Tuning a minibinder against a DNA end protector protein

A lysine on one helix of the Kyanoviridae DNA end protector protein offers a binder both a long carbon chain to rest against and a charged tip for hydrogen bonds. Here a 76-residue, three-helix minibinder covers that lysine and its surroundings, and we compare a series of its variants. All structures and changes in binding come from computation, not experiment.

Target: MSIFSVVKSKVGPKGSRRQYRDALIETLANYQGEEYDDPGSFGEESGPVQVGEMYFFNYVATKPDRLKYYDQYPVSYVMSVDKNGFIAANMHYLAPKLREVVAKGLINSGDGITVPNKSIHRYKFEGVQGNMMRIPESEMADVSMLPTEEFVKTSTGNRFPSYRVWRGE

Starting binder: GLTKAHMAQFDIILARLKTKEEMETMLAKTETLMANTQKGLESEESSSESTNGDLRTIMEFLQVQRAKLIQMLKDL

The predicted pose of the binder on its target:
């Protein structure tokens, strides 16, 4: 049973992004042998973050304050790691048809040279809320297609529409 | 459009390939990704110029990689 199929069956065709996020968290937690009592909770502990892995996580930007908006629920392929954070390609910055191409490219090449710059973001560990939930390699392309993003304006916290992100605003 | 970083990255990626089999495998993967990218470019789904530009850049990258792999195999 694929993670994508389990999430789609739990939510159904008219599900909200919130419902997809909650279902994905639950499904990934079950994959890891963990149980979360609070719907939508990522838990408390993160394991080591590794280059070449894709993670689903909750993020609150810690600055720099130069971003107009950011995604609170990245699905990101990790490109490099240091002591304070990591650089990753967040699939949510890409329109669905571009996302499928890029995710498959990352699985094959593993370095992001074919990755649009707009998807590349620096994340600080201090901004990660709870566990960074690993997506198995065989599931990366399909899971990245689930509508789990939530873009917010940095200044207000109000929602920023995904379609504006995808066209490069 | 391709950048100097893309050109340097070709050297890194391709230098790892030591055998004919590794080169042929990478060539097949490159051609599969080119087909996927072309399908995206041909799609009539609504998409922005930013998205189409990114797809064209990816295709250009893959075309150069393919050409380099073909030359590497020819040189064996």
């Amino acid at each position: 049973m694929s993670i994508f199929s389990v999430v789609k069956s739990k939510v159904g065709p008219k599900g909200s992004r919130r419902q997809y996020r909650d279902a994905l968290i639950e499904t990934l937690a079950n994959y890891q042998g963990e149980e979360y009592d609070d719907p939508g909770s990522f838990g408390e502990e993160s394991g080591p973050v590794q280059v070449g892995e894709m993670y689903f996580f909750n993020y609150v930007a810690t600055k720099p304050d130069r971003l107009k908006y950011y995604d609170q629920y990245p699905v990101s392929y990790v490109m490099s790691v240091d002591k304070n954070g990591f650089i990753a390609a967040n699939m949510h910055y890409l329109a669905p048809k571009l996302r499928e191409v890029v995710a498959k490219g990352l699985i094959n090449s593993g370095d992001g040279i074919t990755v649009p710059n707009k998807s590349i973001h620096r994340y600080k560990f201090e901004g990660v809320q709870g566990n960074m939930m690993r997506i198995p390699e065989s599931e990366m392309a399909d899971v990245s297609m689930l509508p789990t993003e939530e873009f917010v304006k940095t200044s207000t916290g109000n929602r920023f529409p995904s379609y504006r992100v995808w066209r490069g605003e | 459009g391709l950048t100097k970083a893309h050109m340097a990255q070709f050297d890194i990626i391709l230098a790892r390939l030591k055998t004919k089999e590794e080169m042929e495998t990478m060539l097949a993967k490159t051609e599969t990704l080119m087909a996927n990218t072309q399908k995206g470019l041909e799609s009539e789904e609504s998409s922005s110029e930013s998205t189409n530009g990114d797809l064209r850049t990816i295709m250009e990258f893959l075309q150069v990689q393919r050409a380099k792999l073909i030359q590497m195999l020819k040189d064996l």

The lysine is target K97. The site continues along its helix to S109, through a loop containing D111 to P116, and on to K118.

Problem: The first trial is I13->E. Binder I13, in helix 1, rests against target D111. What does a negative charge do here?

Solution: It brings a large predicted loss. E13 sits close to D111, and the like charges probably repel. I13 stays.

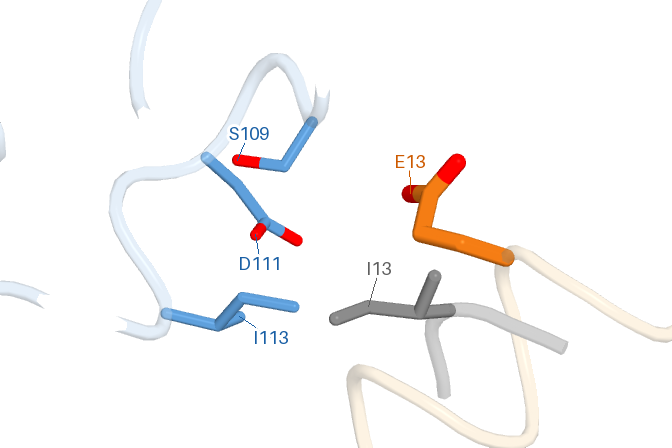
I13->E beside target S109, D111 and I113, with the old side chain gray, the new one orange and target residues blue. Here and below, any dashes link polar atoms that lie close in one sampled model; the description keeps to bonds found in a majority of the models.

Problem: In binder helix 3, F61 lies against target I113 and T114. How does F61->E fare?

Solution: The variant is predicted to bind much more weakly. E61 only grazes T114, and new contacts from the binder's N-terminal end apparently cannot replace the ring's nonpolar packing.

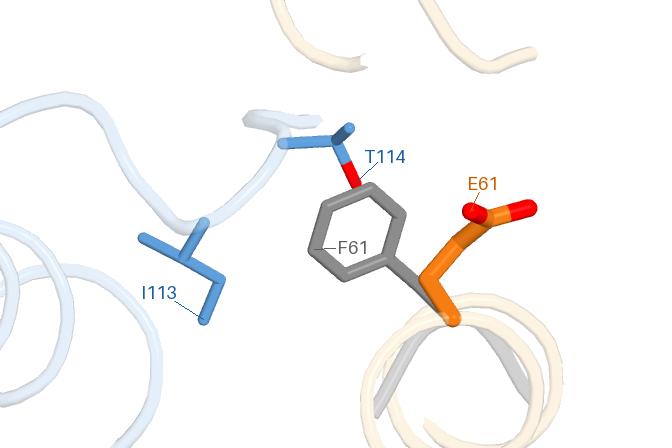
F61->E with target I113 and T114.

Problem: F61->L trades the same ring, against target I113 and T114, for a branched hydrocarbon. What follows?

Solution: The predicted effect is strongly negative. The modelled placement is too uncertain for contacts to explain why.

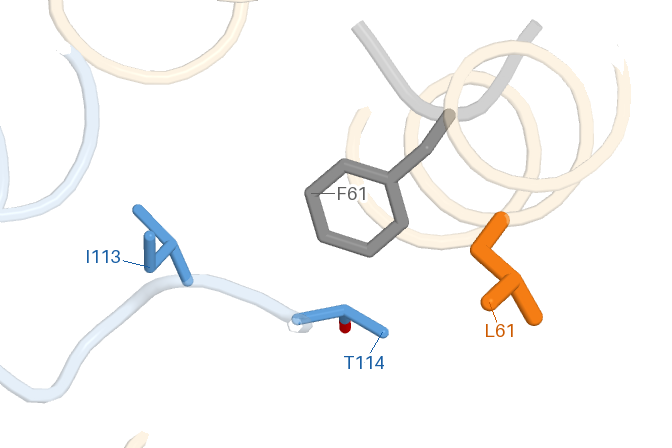
F61->L with target I113 and T114.

Problem: Binder L33, in helix 2, touches target G105 and N108. What does L33->F do?

Solution: Predicted binding is about the same, so L33 stays. The ring meets target V101, G105 and I113, while binder I13 leaves target D111, and these shifts may cancel.

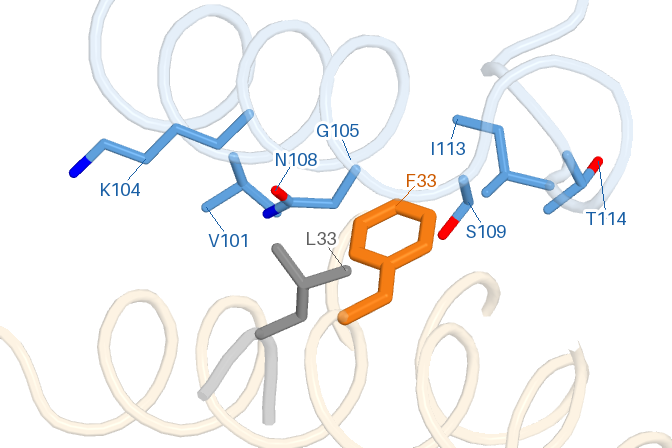
L33->F among target V101, G105, N108 and I113.

Problem: Binder D54, in helix 3, contacts target L98 and P116 and forms a salt bridge with K118. Does the longer acid of D54->E matter?

Solution: Little change is predicted, and D54 remains. E54 keeps the packing but loses the salt bridge, suggesting that this charge pair contributes little.

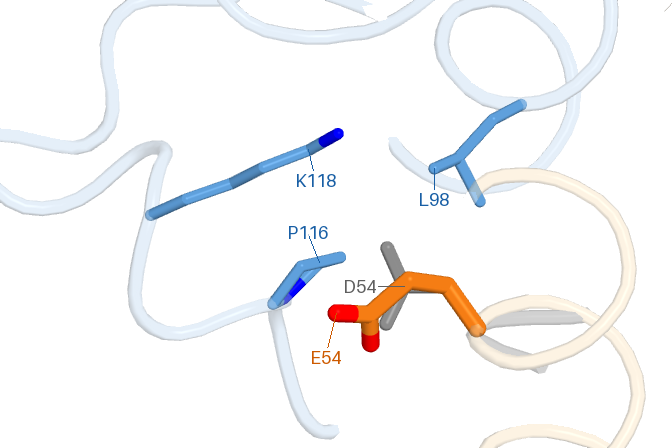
D54->E near target L98, P116 and K118.

Problem: Binder H6, in helix 1, has no consistent partner on the target. What comes of H6->Q?

Solution: The result is a predicted loss. Q6 touches and hydrogen-bonds to target T114, and binder F61 gains target G112, so the contacts do not explain it.

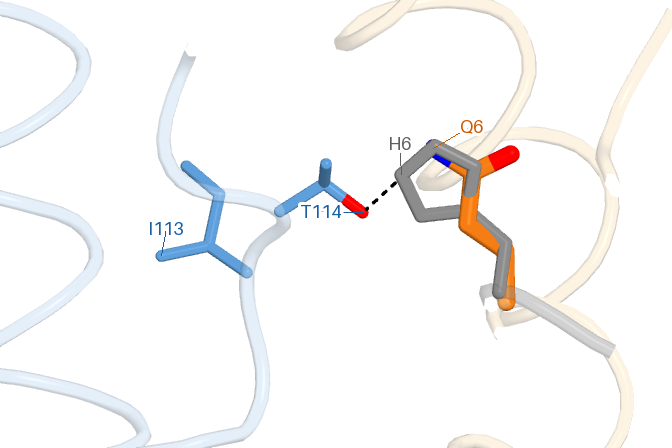
H6->Q beside target I113 and T114.

Problem: Binder I13 touches target D111, and S47, in the loop between binder helices 2 and 3, hydrogen-bonds to target K97. What about I13->M + S47->N?

Solution: The pair is predicted to bind more weakly. M13 has no lasting contact, N47 merely brushes K97, and binder G40 loses its backbone bond to that lysine. These losses may outweigh new contacts from binder Q9 and F61, but neither mutation can be blamed alone.

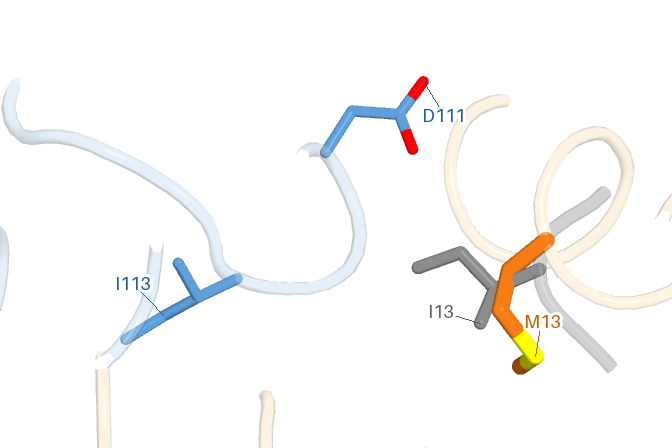
I13->M with target D111 and I113.

Problem: F61->M puts a flexible, sulfur-containing chain where the binder's ring meets target I113 and T114. How does it compare?

Solution: A large loss is predicted, with no reliable pose to inspect. Together with the leucine result, this suggests that position 61 needs a broad, flat shape as well as hydrophobicity.

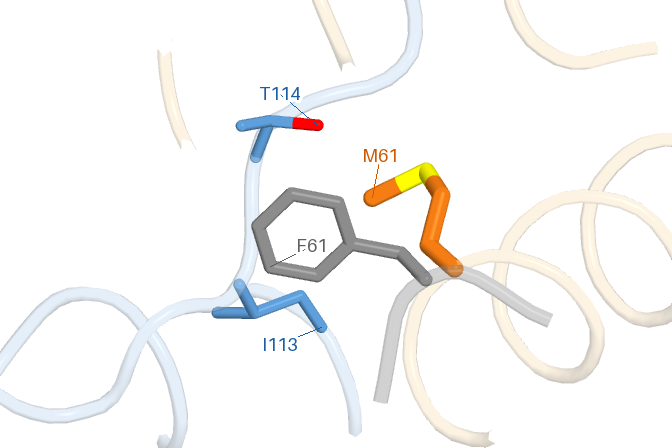
F61->M with target I113 and T114.

Problem: Binder loop residue S46 makes no regular contact with the target. What happens with S46->D?

Solution: The variant is predicted to bind more tightly and replaces the start as the best design so far. D46 nestles against target A95 and K97 and hydrogen-bonds to the K97 backbone. Binder S47 lets go of K97, but the backbone of binder E45 engages it, and binder Q9 bonds to the backbone of target D111. Aspartate probably suits this spot because a helix's first turn exposes backbone NH groups, here with a positive lysine alongside.

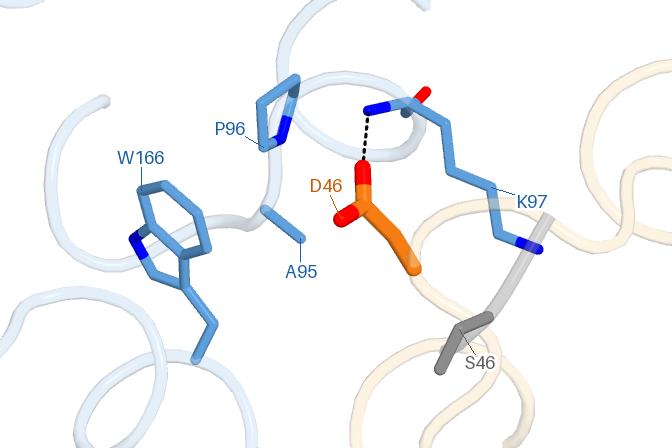
S46->D near target A95, P96, K97 and W166, with the old binder laid onto the new pose.

Problem: With D46 in place, binder I13 touches target G112 and binder L33 touches target G105. What does shrinking both, I13->V + L33->A, do?

Solution: The predicted effect is positive, and both mutations carry forward. V13 contacts target D111 and G112, while A33 has no settled partner. Binder Q65 gains a hydrogen bond to the G112 backbone, and binder I58 leaves target V101. Smaller side chains may let the target loop seat better, though the trial cannot separate their effects.

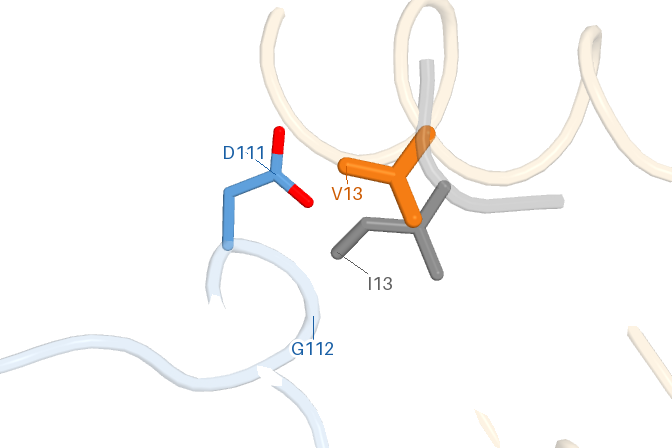
I13->V beside target D111 and G112.

Problem: Binder A33 now makes no stable contact from helix 2. How does A33->D change things?

Solution: It gives a predicted gain and joins the best design so far. D33 hydrogen-bonds to target N108 and S109 and touches I113, although binder T51 loses target L98. The likely advantage is that aspartate can accept bonds from these polar neighbors, as the side chains of alanine, leucine and phenylalanine cannot.

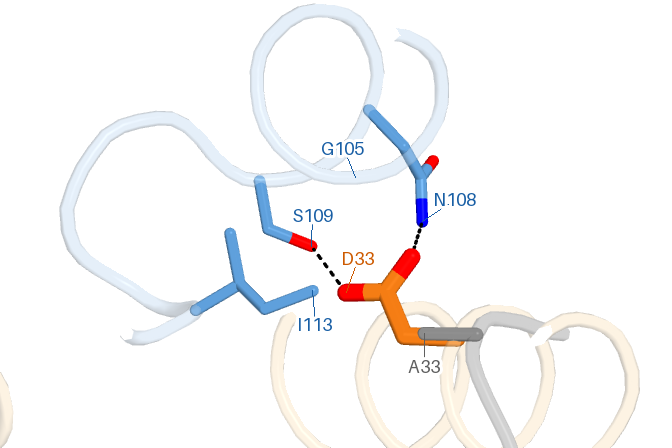
A33->D among target G105, N108, S109 and I113.

Problem: Binder F61 still lies against target I113 and T114. What does the larger ring of F61->W bring?

Solution: Binding is predicted to weaken, so F61 stays. W61 keeps T114 but loses I113, and binder H6 and Q9 lose the hydrogen bonds they now make to the target loop. Tryptophan is flat, but perhaps too bulky for this space.

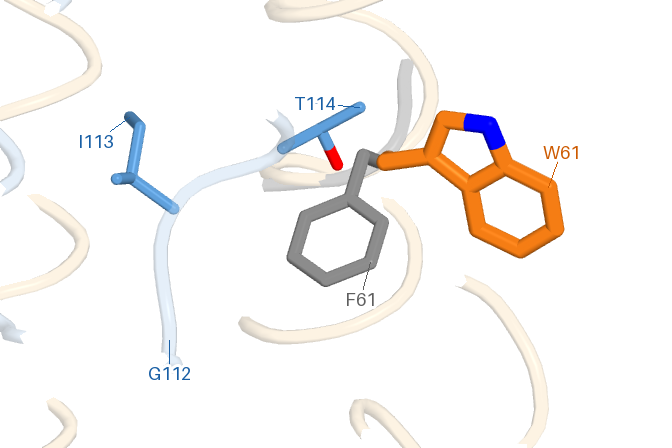
F61->W with target G112, I113 and T114.

Problem: Binder I58, in helix 3, rests on target I113 and P116. Does moving its branch point with I58->L make a difference?

Solution: The predicted effect is about neutral, and I58 is retained. L58 holds I113 without P116, hinting that the proline contact is dispensable at this position.

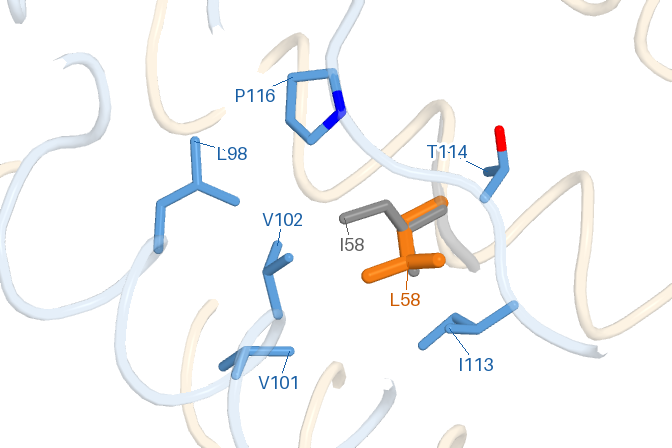
I58->L among target L98, V101, I113 and P116.

Problem: In binder helix 2, T37 skims target V101 and the G40 backbone hydrogen-bonds to target K97. How does T37->I + G40->W turn out?

Solution: The pair brings a predicted loss and is dropped. I37 presses against V101, and W40 covers target K97, E100 and V101. Binder S47 regains its bond to K97, but binder S43 and E45 lose their backbone bonds to it, and binder D46 leaves target A95. The added bulk, from either mutation or both, may unsettle the binder loop.

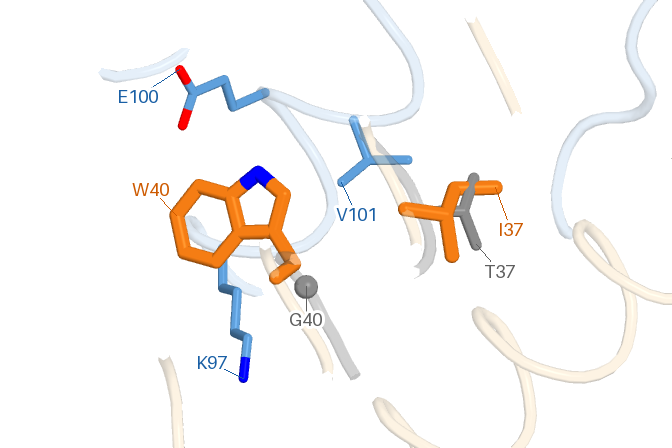
T37->I + G40->W near target K97, E100 and V101.

Problem: Binder T51, early in helix 3, leans on target K97. What is the effect of T51->D?

Solution: Predicted binding hardly moves, and T51 stays. D51 touches target L98 and forms a salt bridge with K118, and binder S47 bonds to K97. Those gains are plausibly offset as binder E45 and D46 lose their hydrogen bonds to K97 and D46 slips off target A95.

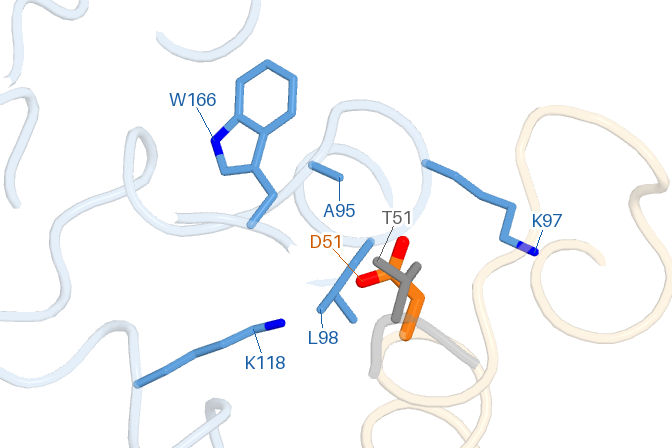
T51->D among target A95, K97, L98 and K118.

Problem: Binder V13 sits against target D111. What does V13->Y do?

Solution: The variant is predicted to bind more weakly, so V13 remains. Y13 contacts target D111 and G112 and hydrogen-bonds to the S109 backbone, while binder Q9 loses its bond to the backbone of target I113. The large ring may disturb the fit of helix 1 against the target loop.

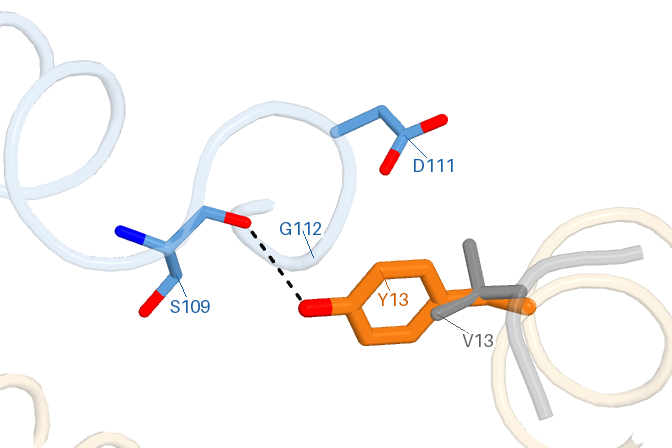
V13->Y beside target S109, D111 and G112.

The best design overall carries I13->V + L33->D + S46->D. It is predicted to bind far more tightly than the start, and its interface is modelled with confidence.

Final binder: GLTKAHMAQFDIVLARLKTKEEMETMLAKTETDMANTQKGLESEEDSSESTNGDLRTIMEFLQVQRAKLIQMLKDL

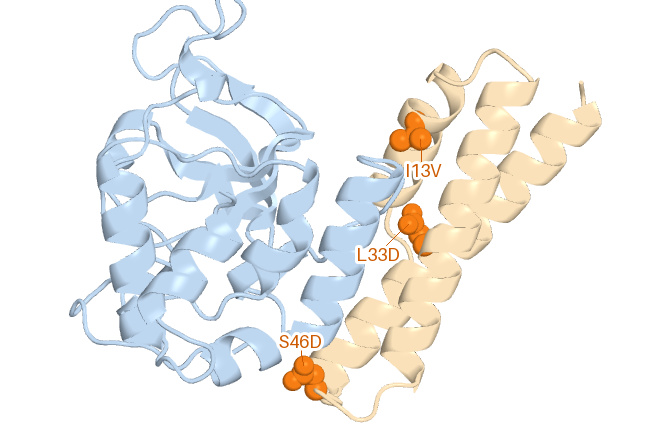
The final complex, with the target pale blue, the binder pale orange and side chains that differ from the start as orange spheres.

So what does this target want? The predictions favor a nonpolar center on binder helix 3, with phenylalanine at 61 against target I113 and T114, and isoleucine or leucine at 58. Binder L55, never varied here, extends that packing over target K97, L98 and V101.

Around that center, they favor short acids with well-placed hydrogen bonds: binder D33 facing target N108 and S109, and binder D46 at the target K97 backbone. Salt bridges to target K118 seem to matter less. At binder position 13, compact valine fares best, though it arrives as part of a pair.

The predictions argue against replacing binder F61, swapping binder H6 for glutamine, putting an acid or a large ring at 13 beside target D111, and adding bulk at 37 and 40 together. A new contact is best weighed against what it displaces, especially the hydrogen bonds around target K97 and along the target loop.